# Designing a nanobody against a Rhodococcus NTF2 family protein

The target is a nuclear transport factor 2 (NTF2) family protein from Rhodococcus.

Target sequence: MTNVMSNLTTTEEQIQWLTDRAQIHDLVLQYARTADTKDYQGYANLFTDDGRILWPHGQIDKKDIARSIAVILGPFERTHHLFANIGIEIEGDVARSNHYLQAVHVESAENSGDHADIGGWYNNHYRRTPDGWKIVSVELNFIWSGGSEFNPGNPAQ

Starting nanobody, numbered sequentially along the chain: DVQLVESGGGLVQPGGSLRLSCAASGDIRFVLEMGWYRQAPGKQRELVATIGVLGAKYYADSVKGRFTISRDNAKNTVYLQMNSLRPEDTAVYYCNAEAIRRTSPAGEYWGQGTLVTVSS

Here is the predicted structure of the unmutated complex.
Amino acid sequence: MTNVMSNLTTTEEQIQWLTDRAQIHDLVLQYARTADTKDYQGYANLFTDDGRILWPHGQIDKKDIARSIAVILGPFERTHHLFANIGIEIEGDVARSNHYLQAVHVESAENSGDHADIGGWYNNHYRRTPDGWKIVSVELNFIWSGGSEFNPGNPAQ
Amino acid sequence: DVQLVESGGGLVQPGGSLRLSCAASGDIRFVLEMGWYRQAPGKQRELVATIGVLGAKYYADSVKGRFTISRDNAKNTVYLQMNSLRPEDTAVYYCNAEAIRRTSPAGEYWGQGTLVTVSS
Repeated sequence: MTNVMSNLTTTEEQIQWLTDRAQIHDLVLQYARTADTKDYQGYANLFTDDGRILWPHGQIDKKDIARSIAVILGPFERTHHLFANIGIEIEGDVARSNHYLQAVHVESAENSGDHADIGGWYNNHYRRTPDGWKIVSVELNFIWSGGSEFNPGNPAQ
Repeated sequence: DVQLVESGGGLVQPGGSLRLSCAASGDIRFVLEMGWYRQAPGKQRELVATIGVLGAKYYADSVKGRFTISRDNAKNTVYLQMNSLRPEDTAVYYCNAEAIRRTSPAGEYWGQGTLVTVSS
């Protein structure tokens, strides 16, 4: 069920929805920022204690997120995650988002024209906690990959 | 309770080619990294190549340009294409993976090895 601001009957309900939406939008942005600044503990802290990352062929639970992201992204000297087309649906203390990803992976800043890229989209779930909104799950749906040979070739990522 | 099973070893003449495969199975939640090590008789085990889930690759200097690592994430399988083989490539080749199980923290797992012999 999609909650949009026009369906709310009071100004207080509308303000709460806008505030909740802004906090969830900030989580999407912090997800990219923590990954790209190599703040992998900060990245993991965006998740609930029962949070997880869902991959087409596996999942990573909260206790393993910081280490796993460090292993996955750490080999690249620089990364650049760009999110767009962000839809957010809020229902009480839970929410969902759907948003597009373009991610650039640069092995060496000295040869930044050599980069490997991923395009896809996220389906995320969120929960309101005593510490604010947190990510319950992310699901990355890969659409394409391309670029330098260090990230070619396996379409079933 | 993760098993790594290598295949594809054998006897080959210098200049020849072999393709190694290694499939991970069992209680696997996610495979972070896979790779190949080798150990010649009387020598220490050495890293040959690794590949991350996003395709980041590492090769030892001694095999660059001759060996190609790849992985199929759907099958949790890593491959090593070995071209232009030399007698010094003779070794037992071991599959390695860093993986997360359902019931334990992430850990490192090894296969039992497959023998590659490069000889005339």

All structures and binding outcomes here are computer predictions, not laboratory measurements.

## CDR1 and its neighbors

What does L32Y+G55K do to the starting design?

Result: It ranks far worse, with no reliable pose. Binder L32 originally rests on target S68 and I72, while binder G55 grazes target F150 and N151. Either larger side chain might crowd the interface.

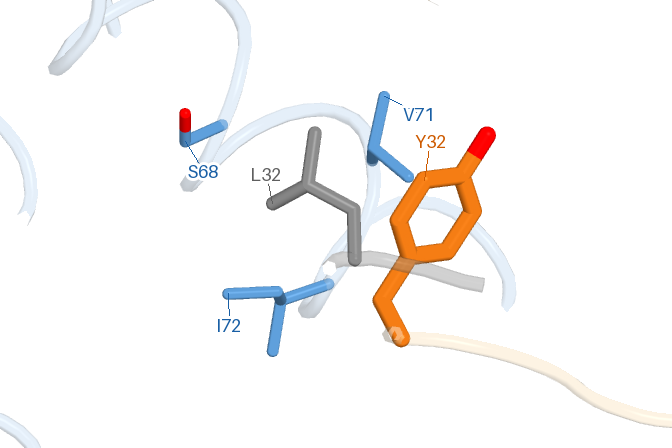
Binder L32Y beside target S68, V71 and I72, with the old side chain gray, the new one orange and target residues blue. Only one of the repeated predictions is pictured each time, with dashes for its possible hydrogen bonds; some don't hold up in repeat predictions, and the text doesn't count them.

How does R29H+V53M fare?

Result: Predicted affinity is lower, and the binding mode is uncertain. In the starting design, binder R29 pairs its backbone with target Q59 and forms a salt bridge with target D61, while binder V53 sits against target W55 and I72. Neither change can be singled out.

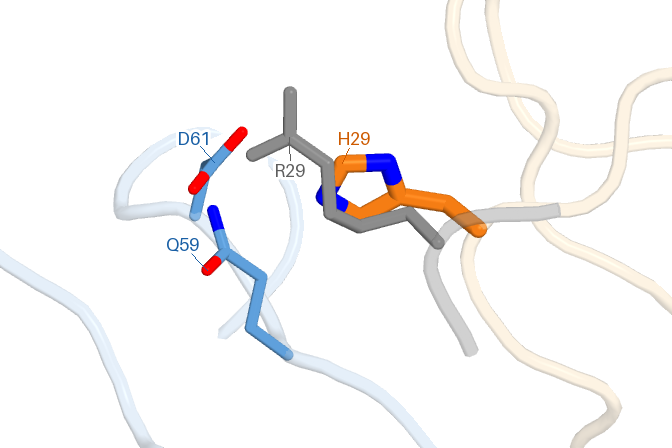
Binder R29H near target Q59 and D61.

What about R29S alone?

Result: It is superior by the score and becomes the working design. Serine gives up the salt bridge to target D61, but keeps the backbone pairing with Q59 and adds a hydrogen bond to that residue's backbone. Binder F30 now also touches Q59. A short polar side chain seems to suit this target strand better than a long charged one.

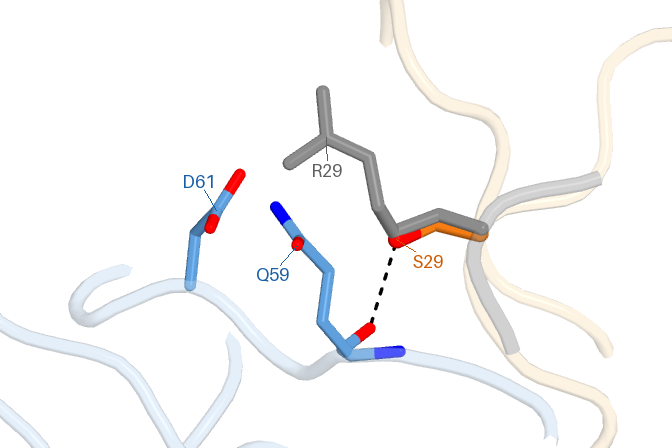
Binder R29S near target Q59 and D61.

## CDR3 and the facing helix

What happens with F30V+I100T+A106D?

Result: This design ranks far worse. The smaller V30 loses target W55, and the more polar T100 loses target I60. D106 forms a salt bridge with target R67 but lies near the like charge of target D64. The binder shifts, and its S29 loses the backbone pairing with target Q59. These losses probably outweigh the new contacts.

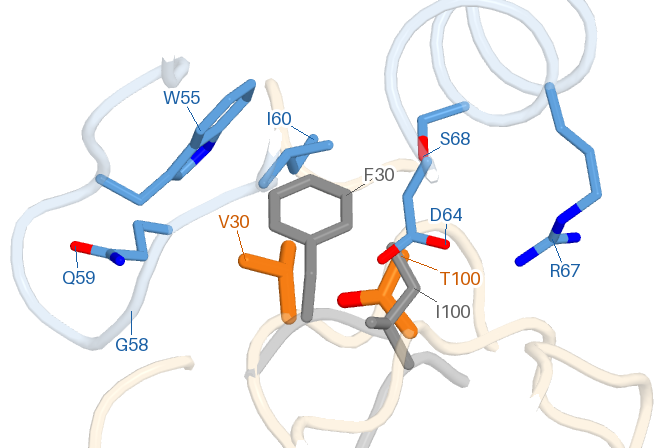
Binder F30V and I100T with target W55, I60, D64 and nearby residues.

And E98D+S104G?

Result: Predicted affinity is higher, so both changes join the working design. The shorter D98 keeps the salt bridge to target R67, and G104 only brushes target K63, as serine did. As the pose adjusts, binder L32 gains target V71 and binder F30 leaves target Q59. A shorter acid may let the helix settle against the binder, though glycine's flexibility could also contribute.

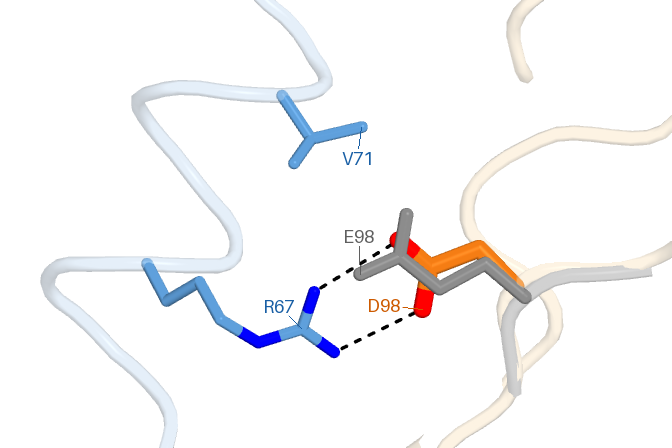
Binder E98D beside target R67 and V71.

## The hydrophobic contacts

How does L54R+G55S compare with the working design?

Result: It is far inferior by the score, and no dependable pose emerges. Binder L54 normally nestles among target W55, I72 and F76, an oily setting likely to be unfavorable for arginine's charge. Binder G55 only skims target F150, and serine's share is unknown.

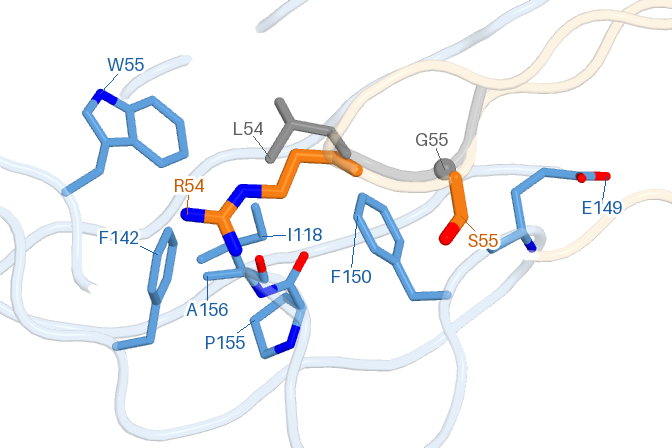
Binder L54R and G55S, overlaid on the earlier pose, near target W55, I118, F142 and F150.

What does S29Q+F30W+V53S do?

Result: It ranks far worse and cannot be placed with confidence. The changes replace the serine bonded to target Q59, enlarge the ring lying on target W55, G58 and I60, and put a polar group where valine meets target I72. Any of these could be responsible.

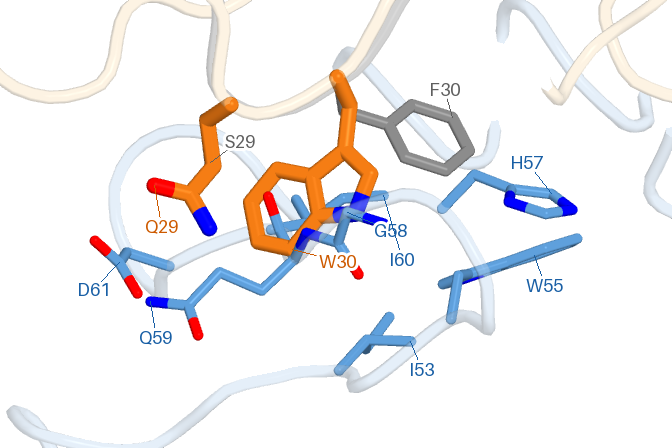
Binder F30W and S29Q, overlaid on the earlier pose, near target W55, G58, Q59 and I60.

What about L54R+K57R+I100L?

Result: Predicted affinity is much lower, again without a trustworthy pose. Binder K57 scarcely reaches target E107 in the working design, while binder I100 lies against target I60 and D64. Both replacements are conservative, so the repeated arginine at hydrophobic position 54 is the likeliest cause, though it is not isolated.

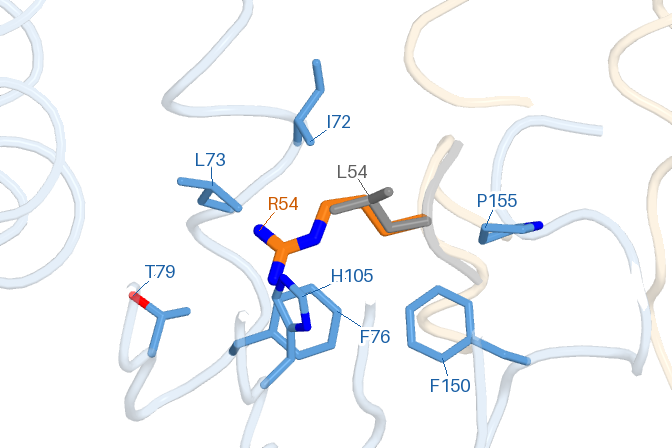
Binder L54R, overlaid on the earlier pose, near target I72, L73, F76 and H105.

How does G55E+I100E fare?

Result: The pair ranks far worse, leaving the pose unresolved. Glutamate at binder position 100 would face hydrophobic I60 and acidic D64 on the target, plausibly a poor match for both. Replacing the binder's glycine near target F150 may also strain CDR2.

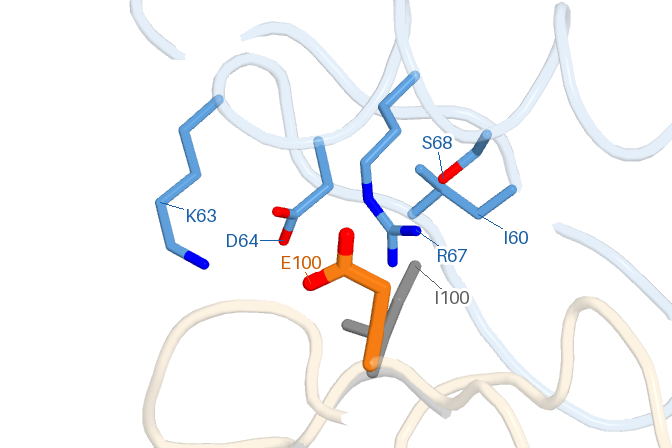
Binder I100E, overlaid on the earlier pose, near target I60, D64 and R67.

## Around target R67

What happens with D98Q?

Result: It is inferior by the score. Neutral glutamine loses the salt bridge to target R67 and makes only glancing contact with V71. Farther away, binder L54 trades target F76 for F142, and binder A56 loses target P75. The charge pair appears to help position the whole binder.

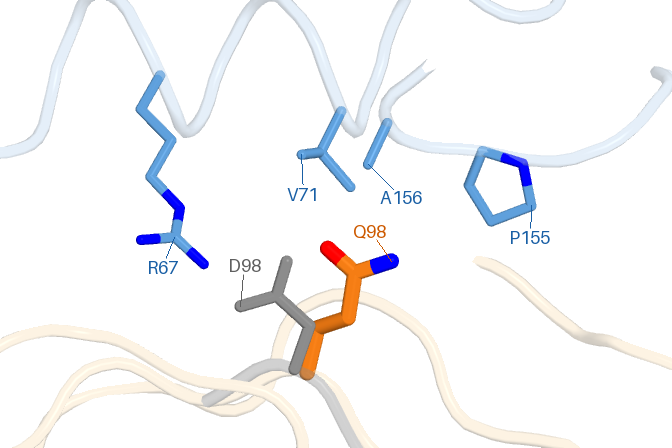
Binder D98Q near target R67 and V71.

And A106Q?

Result: Predicted affinity is lower. Alanine only grazes target D64 and R67, whereas glutamine lies against R67 and hydrogen-bonds to it. However, the binder moves, and its A56 loses target P75. The local gain may come at the expense of the wider fit.

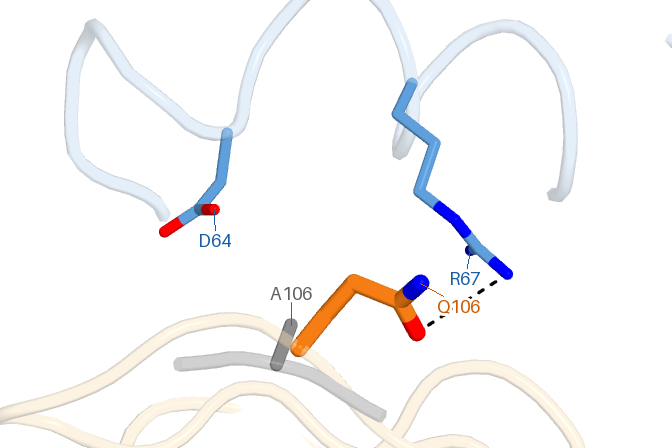
Binder A106Q beside target D64 and R67.

## Around target W55 and F76

What does L54T do?

Result: It ranks far worse. Leucine contacts target W55, I72 and F76, but threonine just brushes I72, and the pose shifts. Being shorter and partly polar, it probably leaves this hydrophobic pocket underfilled.

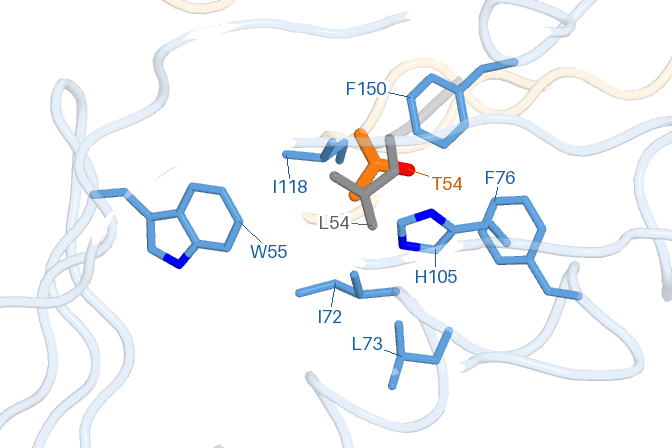
Binder L54T near target W55, I72 and F76.

How does S29Y+L54M compare?

Result: It is far inferior by the score. In a shifted pose, Y29 rests on target Q59 and D61 but loses both of serine's hydrogen bonds. M54 retains only W55 of leucine's three target partners. Either loss could explain the drop.

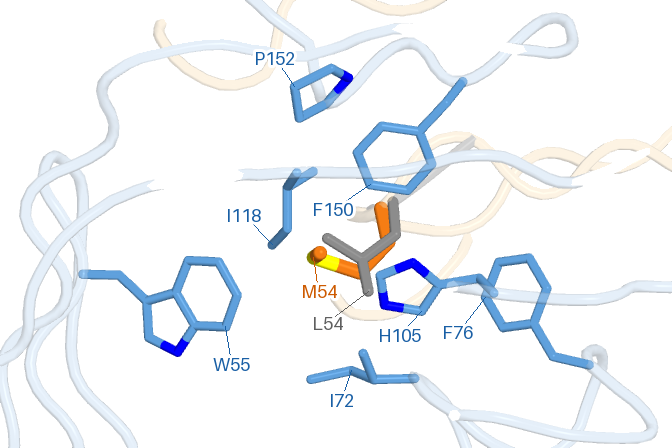
Binder L54M near target W55, I72 and F76.

What about S29T+F30W?

Result: Predicted affinity is much lower. T29 keeps the side-chain hydrogen bond to target Q59 but loses the backbone pairing. W30 keeps phenylalanine's partners and adds target I72, while binder L54 loses target F76. The extra bulk may disturb the fit along the strand, but the two changes are not separated.

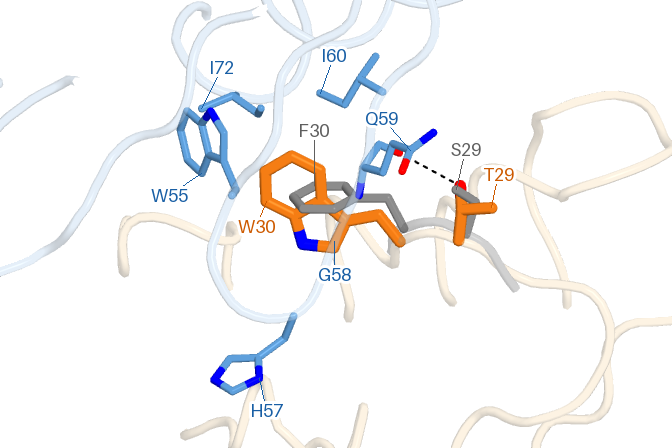
Binder F30W and S29T near target W55, Q59, I60 and I72.

What happens with A56M+Y58F+I100V?

Result: This design ranks better, and all three changes are carried forward. M56 keeps alanine's contact with target F76 and exchanges P75 for H105 and A116. Binder Y58 has no consistent partner, but F58 meets target P75, F76, E107, F150 and P152. V100 keeps target D64 and lets go of I60.

In the new pose, binder K57 and Y59 both form backbone hydrogen bonds with target F150, although binder L54 loses target F76. The broader CDR2 interface probably drives the gain, but no single change can take the credit.

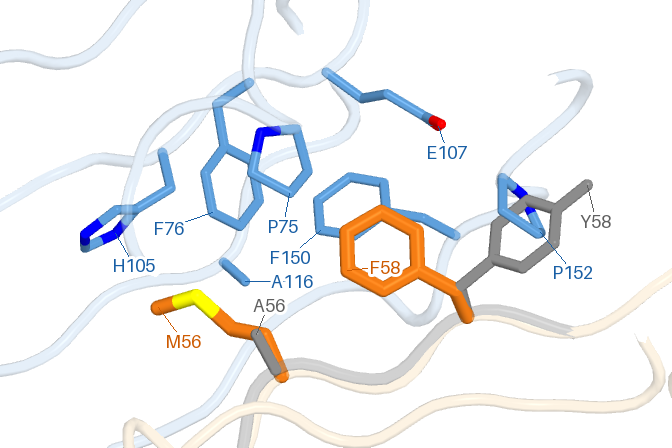
Binder A56M and Y58F, with the old binder overlaid on the new pose, near target P75, F76, H105, A116, F150 and P152.

## Binder position 98

What does D98E do in this setting?

Result: It is inferior by the score, so aspartate stays. Both acids form a salt bridge with target R67 and touch V71, so the contacts do not explain the difference. This isolated change does suggest that the shorter acid contributed to the earlier gain from E98D+S104G.

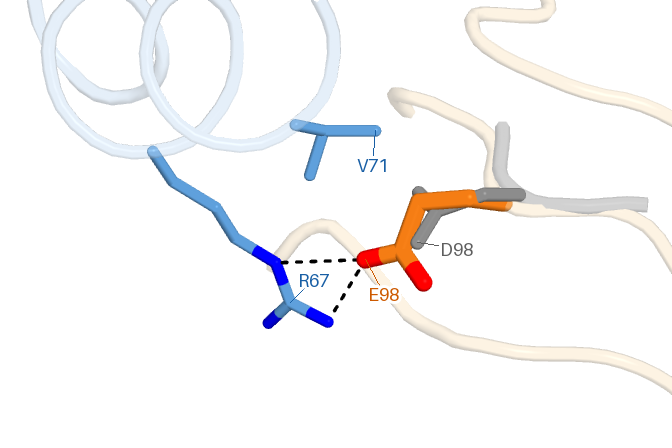
Binder D98E beside target R67 and V71.

## What the target wants

The best design carries R29S+A56M+Y58F+E98D+I100V+S104G. It ranks far better than the start, and its interface is predicted with confidence.

Final sequence: DVQLVESGGGLVQPGGSLRLSCAASGDISFVLEMGWYRQAPGKQRELVATIGVLGMKFYADSVKGRFTISRDNAKNTVYLQMNSLRPEDTAVYYCNADAVRRTGPAGEYWGQGTLVTVSS

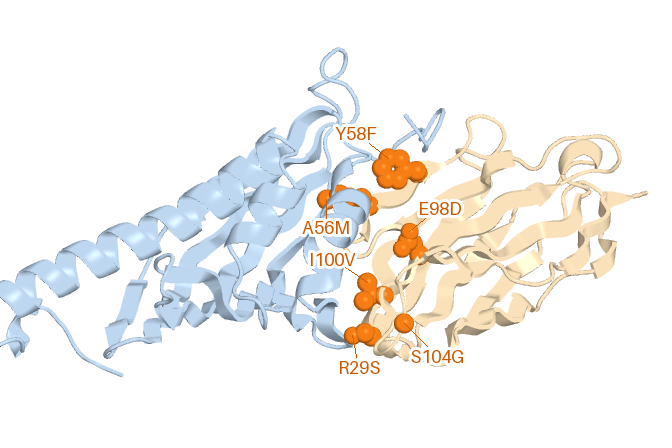
The final complex, with the target pale blue, the binder pale orange and side chains that differ from the start as orange spheres.

The predictions favor a hydrophobic center, with binder F30, L32, V53 and L54 covering the target surface around W55, I60 and I72. Leucine at binder position 54 has the clearest support and finally also reaches target I118 and F142. Beside it, they favor nonpolar M56 and F58 around target F76, with the CDR2 backbone bonded to target F150.

At the edges, they favor short side chains on the binder: serine at 29 to pair with target Q59, aspartate at 98 for target R67, and alanine at 106. Hydrophobic valine at 100 and glycine at 104 are also retained, though neither is tested alone.

The predictions argue against shrinking or charging binder position 54, neutralizing or lengthening the acid at 98, and placing glutamine at 106. Every design that replaces binder F30, L32, V53 or G55, or puts an acid near target D64, also ranks worse, although always with other changes present. Extra contacts are best avoided when they cost the backbone pairing or the fit of the hydrophobic center.